# Mutating a minibinder against a bacterial NYN domain-containing protein

Target sequence: MAASTHAEPKHLVFQKVGIFVDAENIEMSSLNKHGGRTDYKKLLDHVGDREVIRILYYKPSYKDISKTFESFWLGLGGEFRQPEKNADSFLIVDAVTMADRMDVAILMGGDKDYLPLIWYLRSRGCRVEIWSWPETTSDQVKEAADVYVPMTTDFIIADSNNKKRNSNNRKKTTKKRTTKKASSK

Starting binder sequence: QSRRRRRFIRLLERILREFQEDASSYSSSSSSSSSSDWGFFSSADDNAYERRFARRVQRYLAELRAAQ

Co-folded model of the target and the binder:
Amino acid sequence: MAASTHAEPKHLVFQKVGIFVDAENIEMSSLNKHGGRTDYKKLLDHVGDREVIRILYYKPSYKDISKTFESFWLGLGGEFRQPEKNADSFLIVDAVTMADRMDVAILMGGDKDYLPLIWYLRSRGCRVEIWSWPETTSDQVKEAADVYVPMTTDFIIADSNNKKRNSNNRKKTTKKRTTKKASSK
Amino acid sequence: QSRRRRRFIRLLERILREFQEDASSYSSSSSSSSSSDWGFFSSADDNAYERRFARRVQRYLAELRAAQ
Repeated sequence: MAASTHAEPKHLVFQKVGIFVDAENIEMSSLNKHGGRTDYKKLLDHVGDREVIRILYYKPSYKDISKTFESFWLGLGGEFRQPEKNADSFLIVDAVTMADRMDVAILMGGDKDYLPLIWYLRSRGCRVEIWSWPETTSDQVKEAADVYVPMTTDFIIADSNNKKRNSNNRKKTTKKRTTKKASSK
Repeated sequence: QSRRRRRFIRLLERILREFQEDASSYSSSSSSSSSSDWGFFSSADDNAYERRFARRVQRYLAELRAAQ
């Protein structure tokens, strides 16, 4: 017998998630303490079945964003905010702006300056998750969040081939074409 | 709640000052006729963006203060 008579409408209301990335908070520790680049693809797998309605990346305008990362982020529908300074302030205002449209706010960054934002979002009925490195996350932020997701070395790109390729110019790329001209002397 | 609300208001007030100072700095320190080659045309676009965010913060502050 088809007990599942529920074959028709299966209205799963997925939680609506806004994701706000404090790039310097995350990436400085990844590089300086953990020896690699942040694996955002693997991090974002932890969103699961939830519906990402906005995903924003905040980094000062004077810092580079690799073409590979830019393509990846735009492919997700991600947005960039690159003010000259105070990138964290833009993050806070964006999150406040969206407070009533999200079920969950994921703040990727643990600066204690986010405490009042966390309290505000929760007061509006938003669940707040902090995803960040433990060593850059204040205890107050961890305690204030509904969920704290500590980053680990699982979230570092472990492909040592990238490090080796990055040490010198790759002849297989534009440099190889320049070398093919052979007049670089 | 009211202590947390006051701390949130103070955070927004600080952010508002940051945005206003950034916008004023660009306006007062760069003559738009002379300083355009510094990329301040892009900064002028960024100034409009910062001013839009500042107005949004002002509105939130007004709403939060009125709700008290």

The site on this NYN domain-containing protein centers on a helix bearing Ser89, Phe90, Ile92, Val93, Asp94, Val96 and Thr97. Beside it lie a loop with Lys85 and Asn86 and a helical stretch with Asp113, Pro116, Trp119 and Tyr120. The 68-residue binder meets this surface with two helices joined by a long loop.

All structures and effects on binding are computed, not measured. Each variant is built on and compared with the template, the best design so far.

## 1. What does F19W do in the first helix?

Result: Predicted binding is weaker, so the template stays. Binder Phe19 rests against target Ser89, Phe90 and Val93, whereas tryptophan only grazes Phe90, and binder Asp22 loses its hydrogen bond to target Asn86. The larger ring probably does not fit.

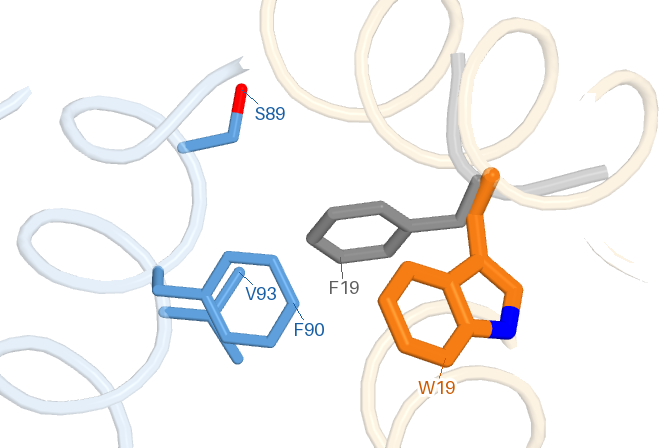
F19W beside target Ser89, Phe90 and Val93, with the old side chain gray, the new one orange and target residues blue. In every panel, a dashed line is a polar contact in that particular model; the text counts only contacts that most of the models share.

## 2. How does F53L fare in the second helix?

Result: It comes out ahead in the prediction and becomes the template. Leucine keeps the contacts with target Phe90 and Val93 but leaves Asp94, which gains a hydrogen bond from binder Tyr49. That carboxylate may prefer a polar partner to a nonpolar ring.

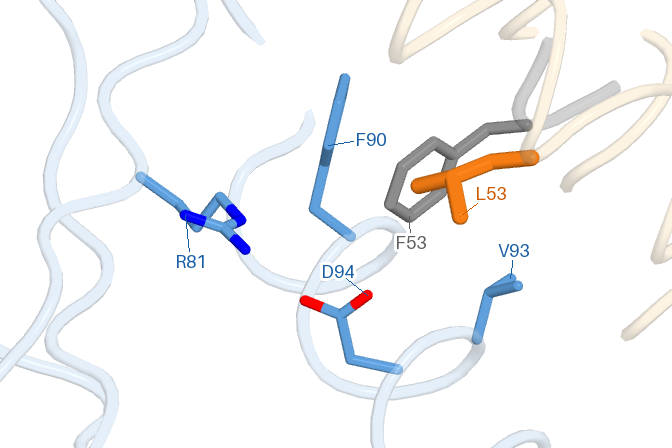
F53L with target Arg81, Phe90, Val93 and Asp94.

## 3. What follows from R4V/F8L in the first helix?

Result: The pair is predicted to diminish binding greatly and is dropped. Valine keeps arginine's contact with target Trp119 and adds Tyr120. However, binder Phe8 spans target Val96, Pro116 and Tyr120, while leucine reaches only Tyr120. Poorer coverage of this hydrophobic patch is a plausible cause.

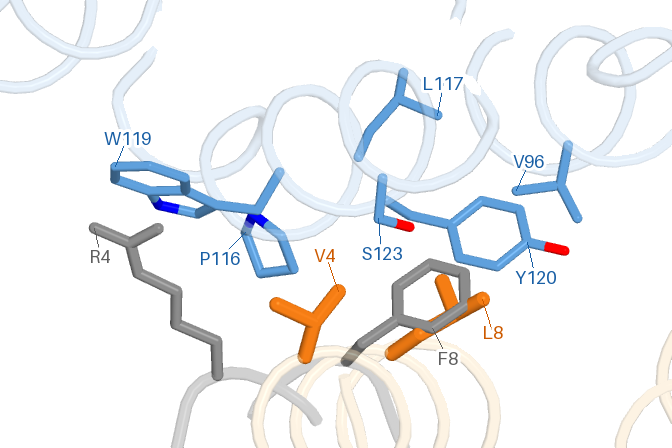
R4V/F8L near target Val96, Pro116, Trp119 and Tyr120.

## 4. What is the effect of W38V/Y60R?

Result: Predicted binding is about the same, and the template stays. Binder loop position 38 loses contact with target Glu70. In the second helix, Tyr60 lies against target Val96 and Thr97, hydrogen bonding to the latter. Arginine instead bonds to target Tyr120, near the like-charged Arg124. Gains and losses may cancel.

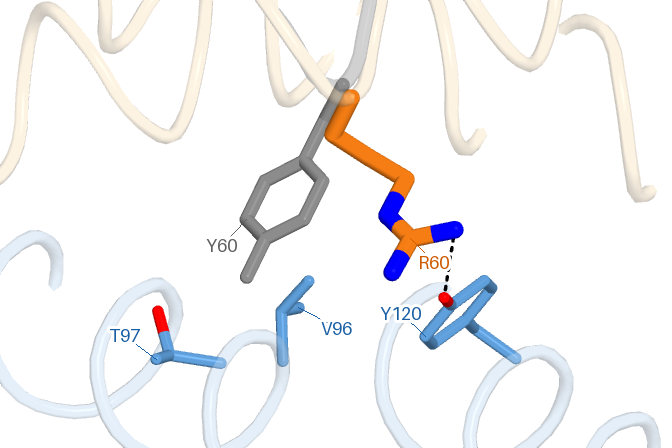
Y60R with target Val96, Thr97 and Tyr120.

## 5. How does L11Y/I15N fare in the first helix?

Result: This variant falls far behind in the prediction and is discarded. Tyrosine keeps leucine's contacts with target Ile92 and Pro116, adding Leu117 and a hydrogen bond to the Asp113 backbone. Asparagine bonds to target Ser89 but loses isoleucine's contact with Val93. The binder shifts, and its Asp22 loses a salt bridge to target Lys85. Extra bulk or a buried amide could be responsible.

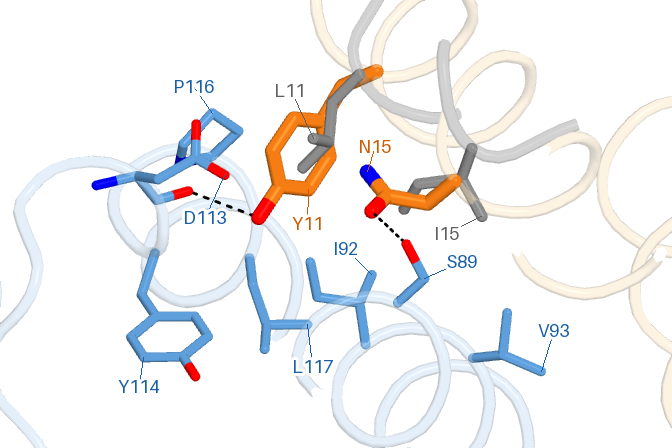
L11Y/I15N near target Ser89, Ile92, Val93, Asp113 and Pro116.

## 6. What does I15E/E18L do in the same helix?

Result: It is computed to be strongly unfavorable and is dropped. In the template, Ile15 touches target Ser89, Ile92 and Val93, while Glu18 meets target Asn86 and hydrogen bonds to Ser89. The variant cannot be placed reliably, so its contacts are unknown. A charge facing nonpolar residues and the loss of a polar partner could both hurt.

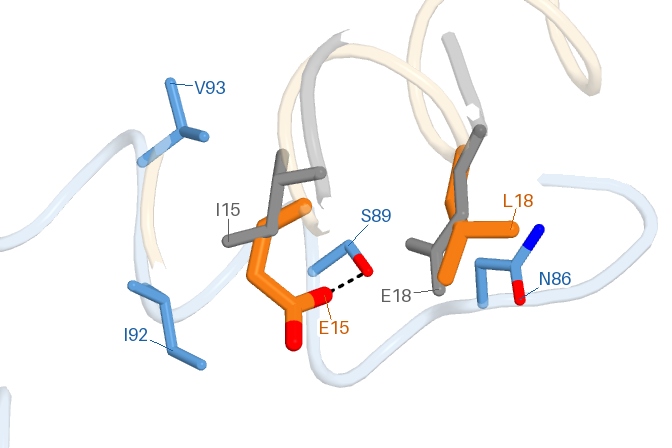
I15E/E18L with target Asn86, Ser89, Ile92 and Val93.

## 7. What happens with W38V alone?

Result: The prediction hardly moves, and the template stays. The loop again releases target Glu70, while binder Arg14 gains a salt bridge to target Asp113. Trp38 appears dispensable, which suggests that Y60R is also roughly neutral in variant 4.

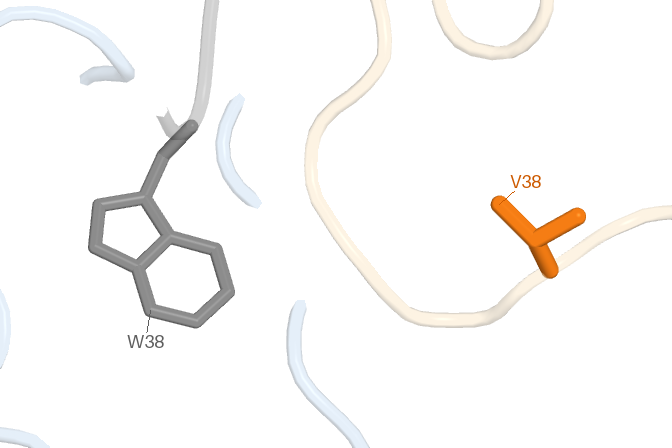
W38V, with the old binder overlaid on the new pose and no target residue close enough to draw.

## 8. How does R3T/F8L fare in the first helix?

Result: Predicted binding is much weaker, so neither mutation is kept. Position 3 has no lasting target contact before or after. Leucine at position 8 touches target Pro116 and Tyr120 but loses Val96, and the binder moves. Two large setbacks now share F8L, implicating the missing ring, although that mutation is not tested alone.

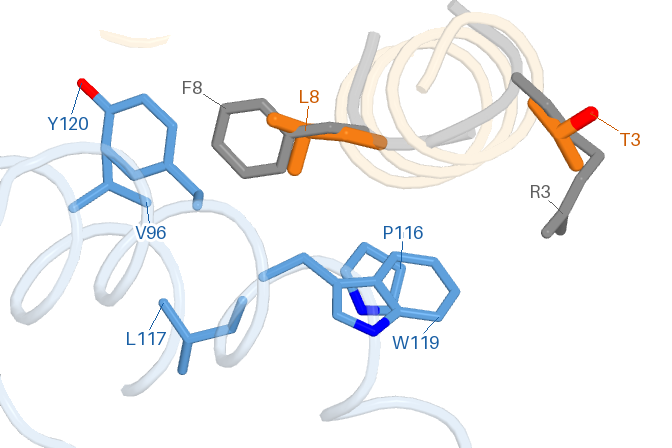
R3T/F8L with target Val96, Pro116, Leu117, Trp119 and Tyr120.

## 9. What comes of F19N/Y60W, one mutation in each helix?

Result: The variant comes out behind in the prediction and is set aside. Asparagine gives up phenylalanine's contacts with target Ser89, Phe90 and Val93. Tryptophan covers target Val93, Val96 and Thr97 but lacks tyrosine's hydrogen bond. The binder shifts, and its Glu18 loses target Asn86 and Ser89. Lost packing at position 19 is a likely contributor, though the effects are not separated.

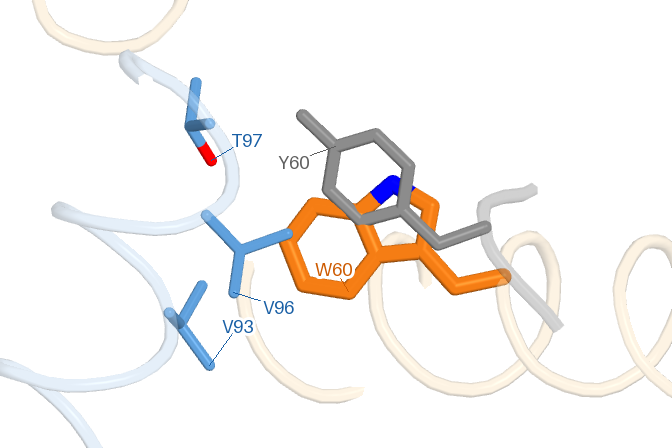
Y60W beside target Val93, Val96 and Thr97.

## 10. What does L53Y/R56L do in the second helix?

Result: The pair is predicted to boost binding and becomes the template. Tyrosine retains target Phe90 and Val93 and hydrogen bonds to Asp94. Position 56 trades arginine's contact with target Thr97 for leucine's with Val93. As the binder resettles, its Arg14 gains a salt bridge to target Asp113, while its Tyr49 loses bonds to target Arg81 and Asp94. A ring with a hydroxyl seems suited to this mixed surface, but either mutation could supply the gain.

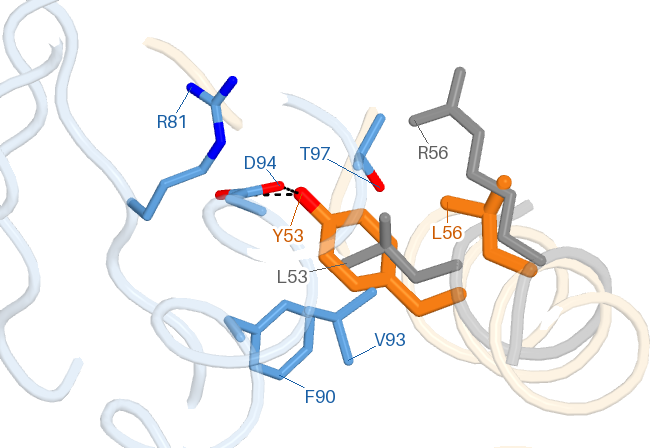
L53Y/R56L with target Arg81, Phe90, Val93, Asp94 and Thr97.

## 11. How does D46N/L56S fare in the same helix?

Result: It is computed to be about neutral and is not adopted. Asparagine reaches target Pro83, where aspartate has no stable contact, while serine only brushes target Val93. Either leucine's packing there matters little, or the mutations offset each other.

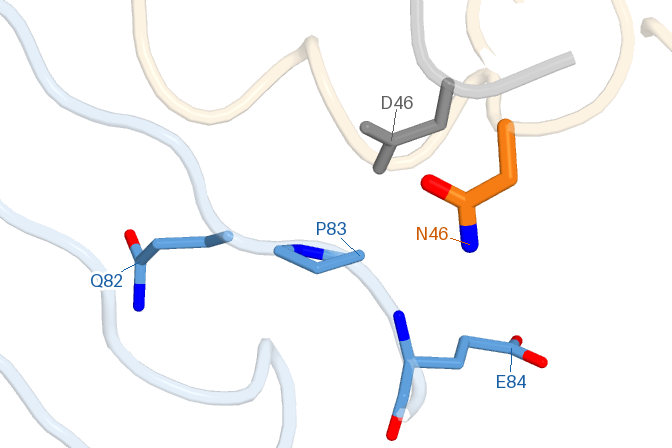
D46N near target Gln82, Pro83 and Glu84.

## 12. What follows from I15V/Y60T, one mutation in each helix?

Result: Predicted binding weakens, and the template stays. Valine keeps target Ser89 but loses Ile92. Threonine keeps target Val96 but loses Thr97 and its hydrogen bond. Both shorter side chains probably cover the target helix less well, and their shares of the loss are unknown.

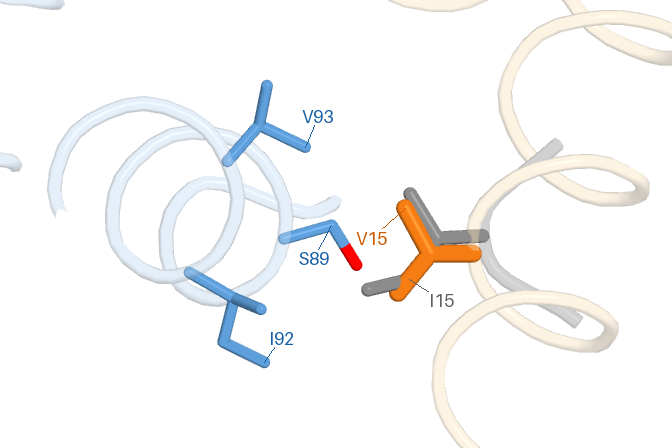
I15V with target Ser89, Ile92 and Val93.

## 13. What is the effect of Y53H in the second helix?

Result: The mutation is computed to be unfavorable, so tyrosine remains. Histidine still touches target Phe90 and Val93 and hydrogen bonds to Asp94, but no longer nestles against it. Binder Tyr49 regains its bonds to target Arg81 and Asp94, while binder Tyr60 loses its bond to target Thr97. Bonding to Asp94 seems insufficient by itself, perhaps because a more polar ring suits the hydrophobic neighbors less.

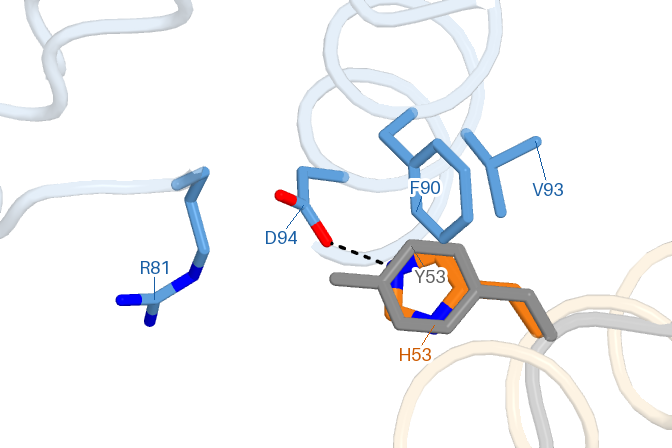
Y53H with target Arg81, Phe90, Val93 and Asp94.

## 14. What does G39P do in the loop?

Result: Predicted binding is essentially unchanged, and the template stays. Neither glycine nor proline holds a target contact, and stiffening the backbone here appears to offer nothing.

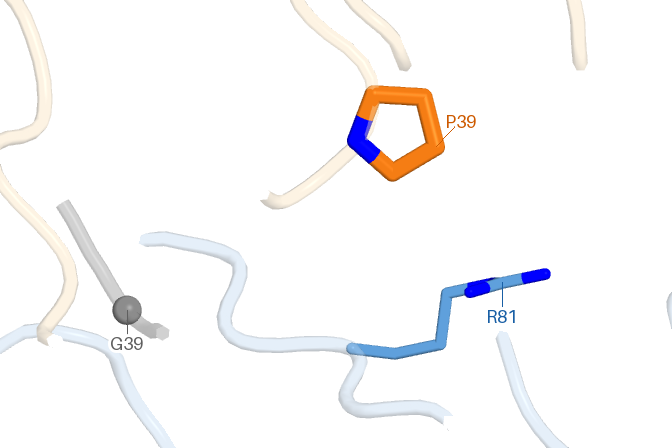
G39P and target Arg81, with the old binder overlaid on the new pose.

## 15. How does S29R/D37N fare in the loop?

Result: It comes out about level in the prediction and is not kept. Neither position engages the target consistently before or after, which may explain why a more positive charge matters little.

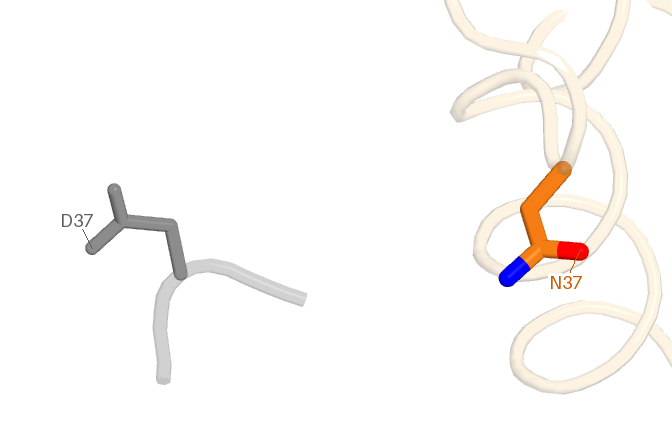
D37N, with the old binder overlaid on the new pose and no target residue within drawing range.

## The best design and what the target wants

Variant 10 is the best overall, carrying F53Y/R56L relative to the start. Its predicted binding is far stronger than the starting binder's, and its interface is modelled with confidence.

Final binder sequence: QSRRRRRFIRLLERILREFQEDASSYSSSSSSSSSSDWGFFSSADDNAYERRYARLVQRYLAELRAAQ

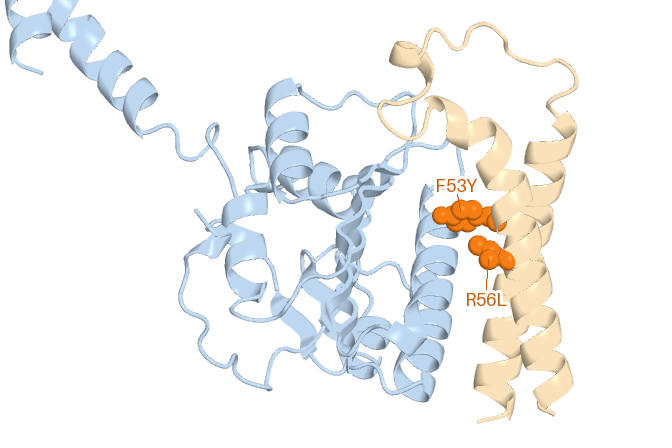
The final complex, with the target pale blue, the binder pale orange and the F53Y/R56L side chains as orange spheres.

The predictions favor a hydrophobic first-helix face of Phe8, Leu11, Ile15 and Phe19, covering the target from Tyr120 and Pro116 across Ile92 to Phe90. At its edge, binder Arg14 and Asp22 pair with target Asp113 and Lys85, and binder Glu18 bonds to target Ser89.

On the second helix, they favor Tyr53 together with Leu56, giving nonpolar cover for target Phe90 and Val93 and a hydroxyl for Asp94. Binder position 60 accepts tyrosine or arginine, both long side chains with polar tips, and the tested loop mutations matter little.

The predictions argue against tryptophan at binder position 19 and histidine at 53. On the less direct evidence of paired mutations, they also discourage shrinking Phe8 or Ile15 and placing polar or charged residues in the hydrophobic face.